The target was a protein-tyrosine-phosphatase from Parahaliea, a member of the enzyme class that removes phosphate from phosphotyrosine. Its binding site combined a largely hydrophobic patch (Y15, V17 and M97 on strands, L163 on a helix) with polar and charged surroundings: R96, R110, the stretch from D115 to F127, and the helical residues Q162, R165 and E166.

Target sequence: MKLTELFGFRRPPDYSVLLVCRANLCRSPMAQLMLAEVLRRKGMQNACRVASAGTEVTVAGRLMDPRASRVLAAKGIPLSRVKSRGICAEDFRRHRMILGLDRRVTARLRDRAPDDLEGRVADLSQFGCTAPEIPDPYYGTEAGFVRVYDLLLPVMESLADQLRREIQV

Starting binder, a 116-residue nanobody: EVQLQASGGGLVQAGGSLRLSCAASRSGYVPSEMGWYRQAPGKQRELVASIRYSGKTKYPDSVKGRFAISRDNAENTVYLQMNSLKPEDTAVYYCNTVTYFDREFWGQGTQVTVSS

A model of the two together, with the target as the first chain:
């Protein structure tokens, strides 16, 4: 019997959410920082870890696209040094929810997930998003990054509301 | 706070069919997994079928091929089609849902009785 069970300690479950796009340079770092700020504004900054990764990362350790950071700064989202990385097998065990930001990414996540952990993969449709996929802004202009921000915000708000209900019962 | 309302049980002759349904009380809240369990008198509750949001299903050997689980993600409802029913399928059937964050919610159960 664990000590925590013996004393009847009640702690929030250890929650962690992973946001995943293809390269982890544009969409998923934006989503990560946006969700972290939405959670902070709700007083939940210590209740859930937020991270990001990519399914097809060719060069790890790169900072997010400067256009992404400019849009976030303009919208009042605190910046941090999120560095690109590829998703690994440990991510499926570490994170309670793994959210793919487009259909192709989500399909790849489900294919790569261990069979017993595939249920942790989620997609945008689960959050009432009418655009079930966030377009890759890389080959466009900064306006494309503003569009990504606008599509992501209601999804991050919906996810934060779900987390609030799950953690703050 | 999620409430599960199960229905569709009843009395049926061996070889017959029943369809159970279970609706969650909150629209827009989509659990990662939904399932059906059963408990006969004097026995432990056992899994009958489960289904993930992705559509992946799981069945124990005792019901495989006879029972089919499905879900309507838009209506947050899970169904269990039970065919070729046997007296040993007699039990109280409970639906449940599991959130992405490991919270479970259980329905009140519905009686299924299979007569010979």
């Amino acid at each position: 019997m664990k000590l925590t069970e013996l004393f009847g300690f009640r702690r929030p479950p250890d929650y962690s959410v992973l946001l995943v796009c293809r390269a982890n340079l544009c969409r998923s770092p934006m989503a990560q920082l946006m969700l972290a700020e939405v959670l902070r504004r709700k007083g939940m900054q210590n209740a859930c870890r937020v991270a990001s990764a990519g399914t097809e990362v060719t060069v790890a350790g790169r900072l997010m696209d400067p256009r992404a950071s400019r849009v976030l700064a303009a919208k009042g989202i605190p910046l941090s040094r999120v560095k690109s990385r590829g998703i690994c097998a440990e991510d499926f065990r570490r994170h309670r929810m793994i959210l793919g930001l487009d259909r192709r990414v989500t399909a790849r996540l489900r294919d790569r997930a261990p069979d017993d952990l595939e249920g942790r993969v989620a997609d945008l449709s689960q959050f009432g998003c009418t655009a079930p996929e966030i377009p890759d802004p890389y080959y466009g202009t900064e306006a494309g990054f503003v569009r990504v921000y606008d599509l992501l915000l209601p999804v991050m708000e919906s996810l934060a509301d779900q987390l609030r209900r799950e953690i703050q019962v | 706070e999620v409430q599960l309302q199960a229905s569709g049980g009843g009395l049926v002759q061996a070889g017959g069919s029943l369809r159970l349904s279970c609706a969650a009380s909150r629209s827009g809240y989509v659990p990662s997994e939904m399932g059906w369990y059963r408990q006969a008198p004097g026995k432990q509750r056992e899994l009958v079928a489960s289904i993930r949001y992705s559509g992946k299903t799981k069945y124990p050997d005792s019901v495989k091929g006879r029972f089919a689980i499905s879900r309507d993600n838009a209506e947050n409802t899970v169904y269990l089609q039970m065919n070729s029913l046997k007296p040993e399928d007699t039990a109280v059937y409970y639906c449940n849902t599991v959130t992405y964050f490991d919270r479970e919610f259980w329905g009140q159960g519905t009686q299924v009785t299979v007569s010979s």

Both chains were numbered sequentially, without an antibody numbering scheme. Nothing here was measured, and every structure and effect on binding was a prediction. Each mutant carried one or more replacements in the binder and was compared with the template, the best design up to that point, which at first was the starting nanobody.

Y100V, in CDR3, gave a predicted loss. The tyrosine had rested against target M97, R120, A122 and Q126, hydrogen bonding to Q126 and the backbone of V121. Valine reached only M97, and binder K56 and T99 also lost their contacts. A short, branched side chain probably could not span the surface that the ring had covered.

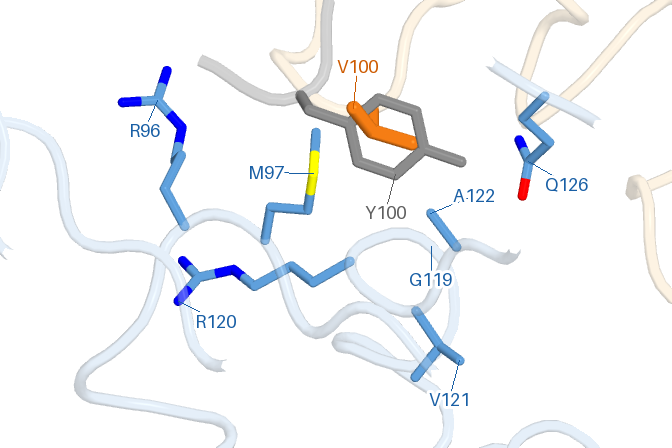
Y100V near target M97, R120, V121, A122 and Q126, with the old side chain in gray, the new one in orange and target residues in blue. Each close-up shows one of several predicted models, with close polar atoms joined by dashes; the text goes by what most predictions agree on, which may be fewer bonds.

The pair S54N (CDR2) and D102S (CDR3) ranked far lower. Binder S54 had touched target R110 and hydrogen bonded to E118, while binder D102 had formed a salt bridge with target R96. The mutant could not be placed reliably on the target, so there were no new contacts to inspect, and either replacement might have been responsible.

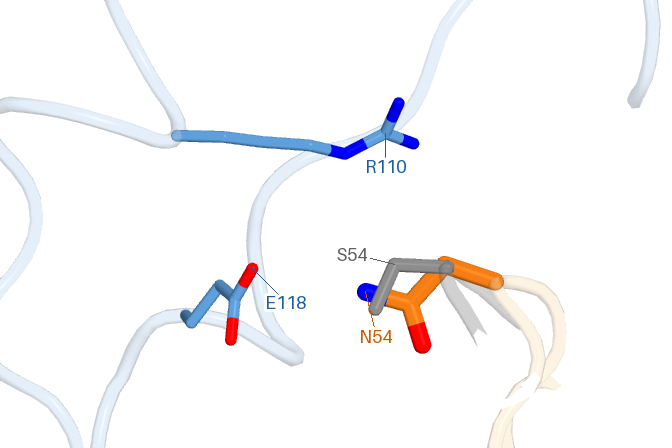
S54N beside target R110 and E118.

E104Q, which removed a negative charge from CDR3, left predicted binding essentially unchanged. Neither glutamate nor glutamine made lasting contact with the target, which was consistent with the neutral result. The template stayed as it was.

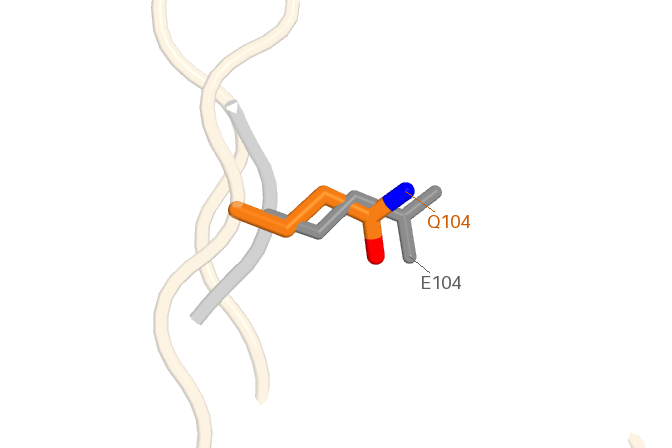
E104Q, with no target residue near enough to be drawn.

For S54A with D102Y, the predicted effect was strongly negative, and the binding orientation became uncertain. Alanine lacked the hydroxyl that had bonded to target E118, and tyrosine put a bulky, uncharged ring in place of the partner of target R96. Since the same positions had changed together again, their contributions remained entangled.

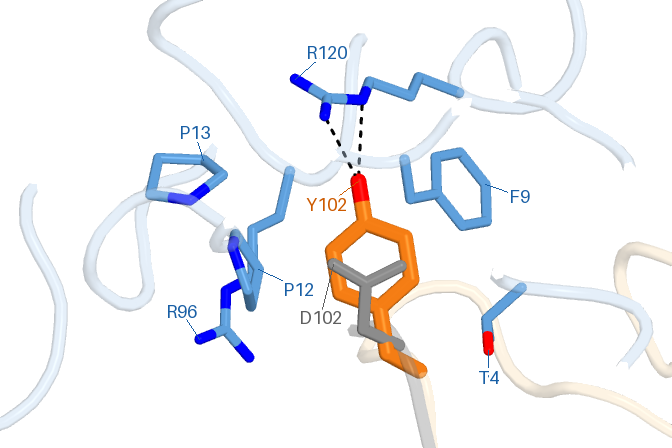
D102Y among target F9, P12, P13, R96 and R120.

Y100H ranked about level with the template and was not carried forward. Histidine still lay against target M97, R120 and A122, and it hydrogen bonded to the backbone of G119 in place of tyrosine's partners. Binder Y29 and V30 picked up contacts with target F127 and Q126, respectively, while binder K56 left E118. Set beside valine, this suggested that position 100 needed a flat, polar ring more than tyrosine specifically.

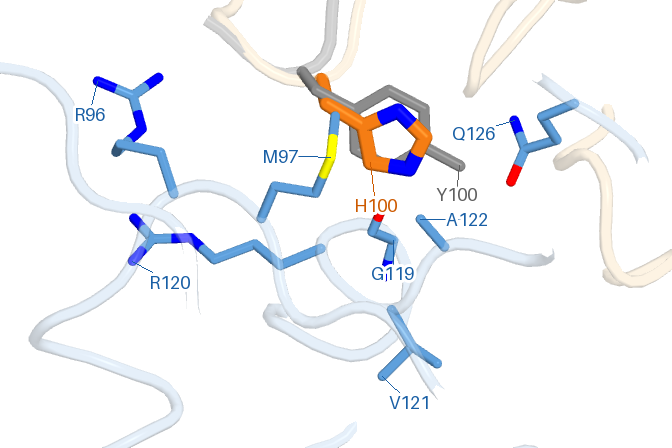
Y100H with target M97, G119, R120, V121, A122 and Q126.

S54R, on its own, was predicted to impair binding severely. No dependable model of the complex emerged. The serine had sat between target R110 and E118, and although arginine might seem a good partner for the glutamate, it presumably brought too much bulk and positive charge next to R110. A change at position 54 was thus enough for a large predicted loss.

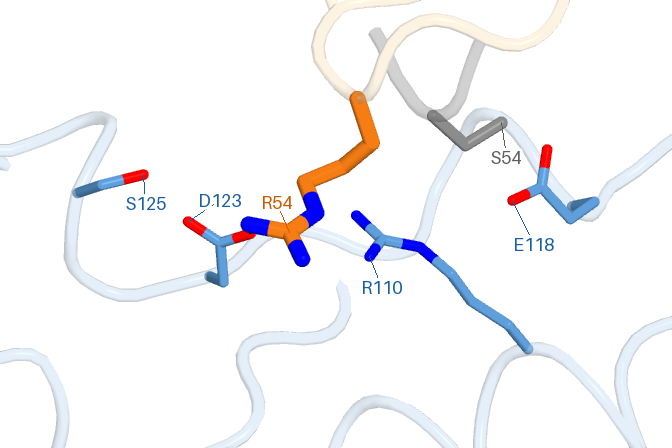
S54R with target R110, E118, D123 and S125.

The mutant combining Y29Q (CDR1) and R52K (CDR2) underperformed in silico. Glutamine hydrogen bonded to target E166, which the tyrosine had only grazed. Lysine, however, hardly reached D115 and E118, whereas arginine had bonded to the D115 backbone, formed a salt bridge with E118 and lain against G119. Elsewhere, binder Y100 and R103 gained polar contacts while Y53 and T99 lost hydrogen bonds. Keeping the charge had not preserved the contacts at position 52, though the predicted loss belonged to the pair.

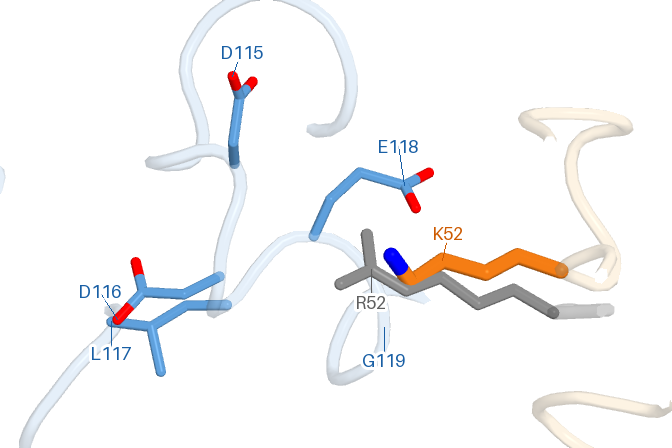
R52K facing the target stretch from D115 to G119.

T99S with R103Y, both in CDR3, produced a large predicted loss and left the binder's placement in doubt. Binder T99 had hydrogen bonded to target E166, and binder R103 had bonded to the backbone of R165 while lying against E166 and V169. Serine gave up a methyl group and tyrosine a positive charge, and either might have loosened the fit against this helix.

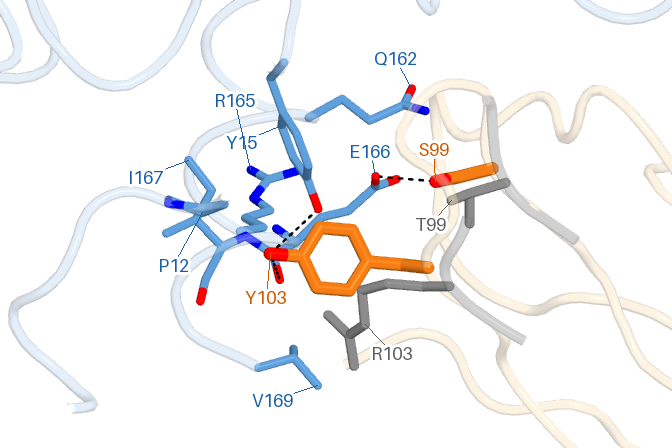
T99S and R103Y near target Q162, R165, E166 and V169.

V98E with E104Q was predicted to improve binding, and this mutant became the template. Neither CDR3 position touched the target consistently before or after, and binder R103 even lost its hydrogen bond to the R165 backbone, so the contacts did not explain the result. Because E104Q alone had been neutral, V98E was the likelier contributor.

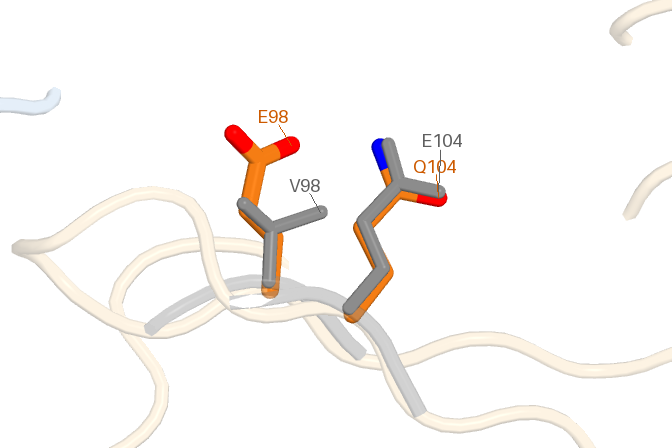
V98E and E104Q, with no target residue close enough to appear.

G28Y (CDR1) together with F101I (CDR3) ranked far below the new template, with no trustworthy binding orientation. The backbone of binder G28 had hydrogen bonded to target R165, and a large side chain may have disturbed that approach. Binder F101 had nestled among target Y15, V17, R96, M97, L163 and E166. Isoleucine was still hydrophobic, but smaller and branched, and might have filled that space poorly.

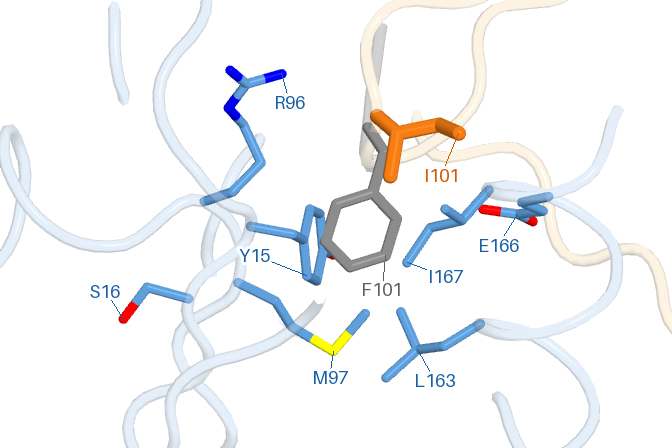
F101I among target Y15, R96, M97, L163 and E166.

When F101I was paired with R52Q, the predicted effect was also strongly negative, and again the complex could not be modelled with confidence. Glutamine could not reproduce arginine's salt bridge to target E118. The shared isoleucine cast suspicion on losing the ring at position 101, but F101I was never examined alone.

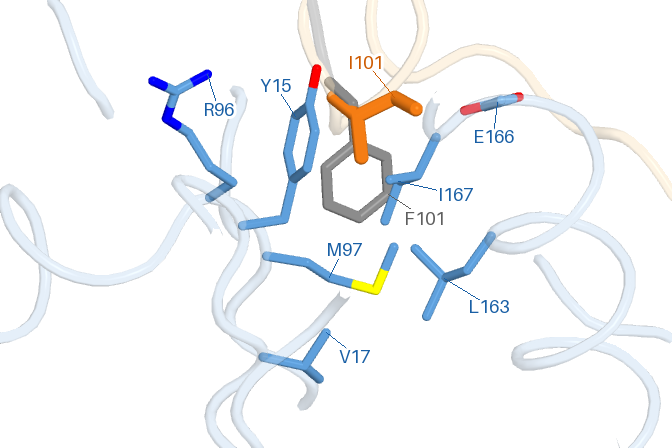
F101I with target Y15, V17, M97, L163 and I167.

R52T with D102G outperformed the template in silico and took its place. Threonine hydrogen bonded to target E118 and touched G119, giving up arginine's salt bridge and its bond to the D115 backbone. Glycine merely brushed target R96, the aspartate's former ionic partner. Meanwhile, binder S32 gained a hydrogen bond to the backbone of target G119, and binder R103 to that of E166. Smaller residues may have let the loops settle differently. The credit could not be divided, but neither salt bridge was indispensable in this combination.

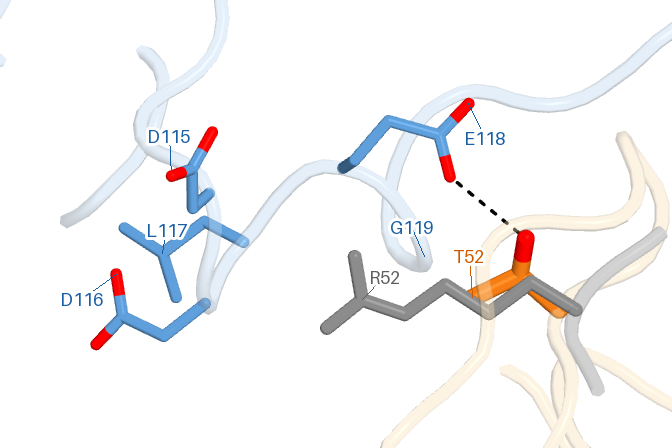
R52T alongside target D115, E118 and G119.

On this template, S54R gave a predicted loss. This time its contacts could be read: arginine still touched target R110, but lost serine's hydrogen bond to E118 and placed its own positive charge close to that of R110. This supported charge repulsion as part of the explanation for both S54R results.

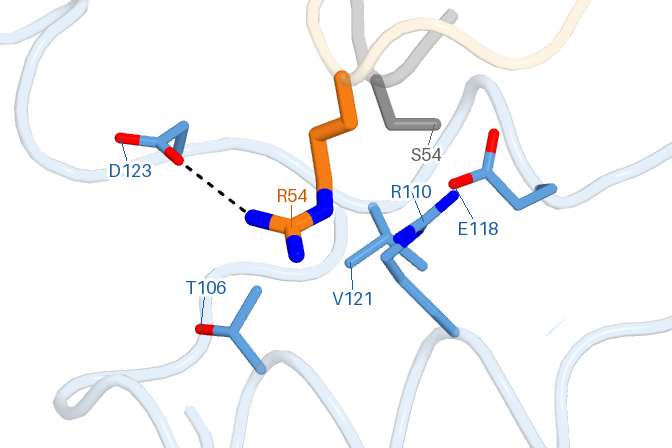
S54R with target T106, R110, E118 and D123.

T99R with R103G ranked much lower. The new arginine bonded to the backbone of target R165 but gave up threonine's hydrogen bond to E166. Glycine lost the contacts that binder R103 had made with target E166 and V169. The backbones of binder Y100 and F101 gained bonds to E166, yet in CDR1, Y29, V30 and P31 lost contacts with target R165, F127 and Q126, respectively. Moving the arginine along CDR3 apparently unsettled the neighboring loop.

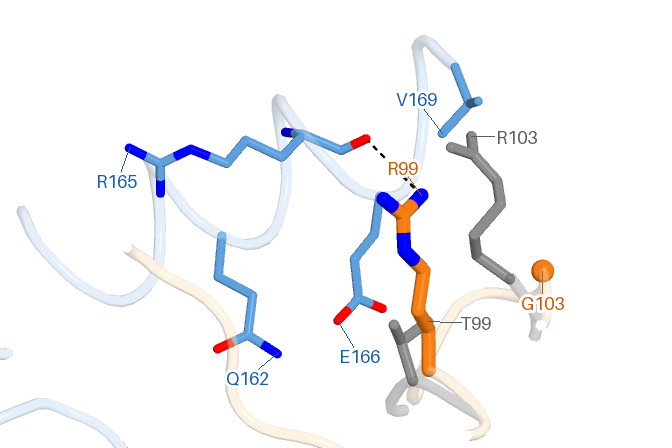
T99R and R103G next to target Q162, R165, E166 and V169.

The CDR1 replacements V30Q and S32N were predicted to impair binding greatly. Valine had fitted against target Q126, F127 and Q162, with a backbone hydrogen bond to Q162, whereas glutamine kept only the Q126 contact. Asparagine preserved serine's bond to the backbone of target G119 and also leaned on that residue. Binder Y29 and P31 lost contacts as well. A long, polar side chain seemed ill suited to the spot beside F127, although the replacements were not separated.

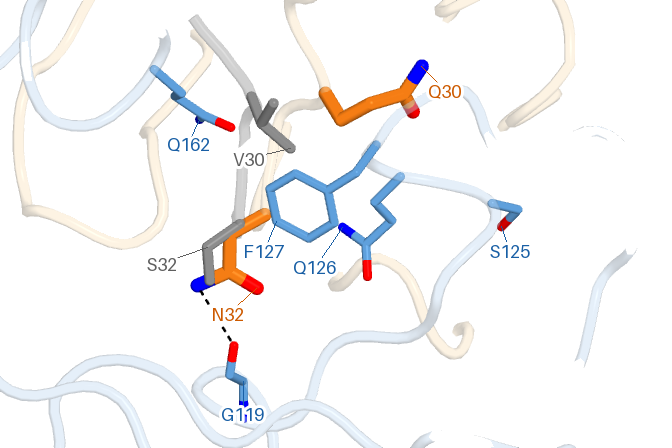
V30Q and S32N with target G119, Q126, F127 and Q162.

A large predicted loss followed V30T with S54V. Threonine, similar to valine in shape, retained most of its contacts but no longer packed against target Q162. Valine at position 54 touched target R110 but had no hydroxyl for E118, and binder T52 and S32 also lost their hydrogen bonds to E118 and G119. Disruption of this polar network was a plausible cause, as was added polarity at position 30.

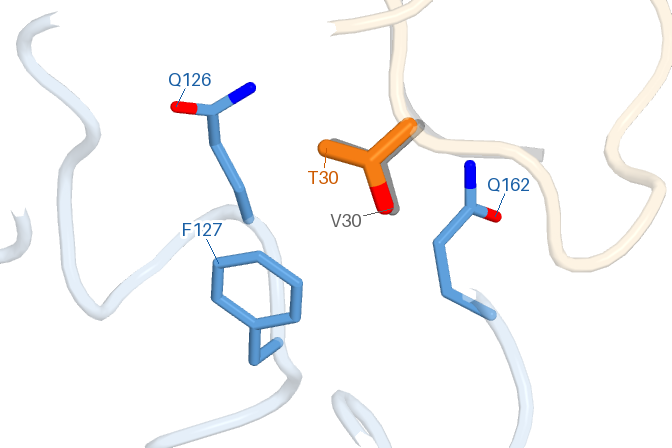
V30T beside target Q126, F127 and Q162.

P31L, in CDR1, brought a predicted gain and was carried forward. Leucine, like proline, engaged the target only through a backbone hydrogen bond to Q126, but binder Y29 now also rested against target Q162. The benefit was probably indirect, with removal of proline's rigid ring allowing the loop to adjust.

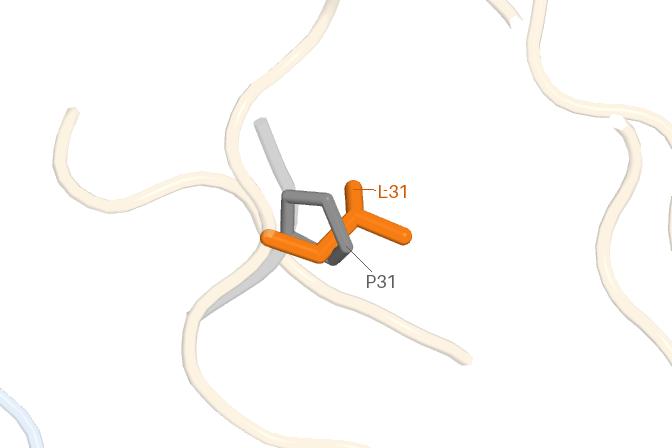
P31L, with no target residue within drawing range.

This mutant was the best design overall and ranked far higher than the starting nanobody. It carried P31L, R52T, V98E, D102G and E104Q. Its interface was predicted with confidence and included salt bridges from binder E98 to target R96 and from binder K56 to target D115. The E98 bridge had not been evident when that replacement was introduced.

Final sequence: EVQLQASGGGLVQAGGSLRLSCAASRSGYVLSEMGWYRQAPGKQRELVASITYSGKTKYPDSVKGRFAISRDNAENTVYLQMNSLKPEDTAVYYCNTETYFGRQFWGQGTQVTVSS

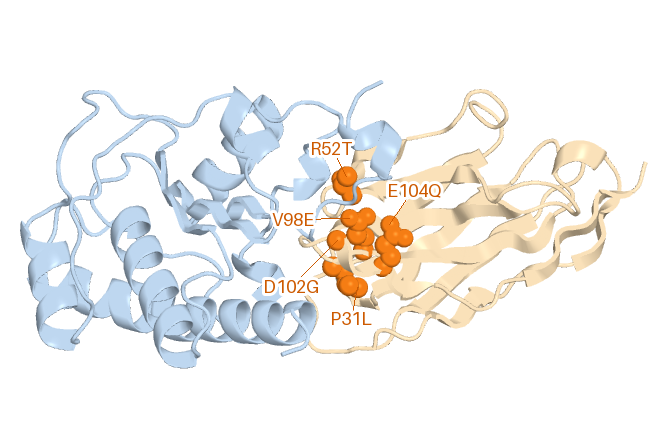
The whole final complex, with the target in pale blue, the binder in pale orange and the side chains that differ from the start as orange spheres.

Taken together, the predictions favored an aromatic core in CDR3. Binder position 100 needed a polar ring, tyrosine or histidine, across target M97, R120 and A122. On less direct evidence, position 101 suited phenylalanine against target Y15, V17, M97, L159 and L163. Around this core, the favored design placed an acid at 98 for target R96 and threonine at 99 for E166. CDR2 met target E118 with small hydroxyl side chains, most clearly S54, along with T52 in the presence of G102. In CDR1, compact, hydrophobic V30 fitted beside target F127, and leucine was preferred to proline at 31.

The clearest things to avoid, according to the predictions, were a short aliphatic residue at binder position 100 and arginine at 54, next to target R110. Other substitutes for S54, polar residues at 30, isoleucine at 101 and joint changes to T99 and R103 were also disfavored, though only ever as parts of paired replacements.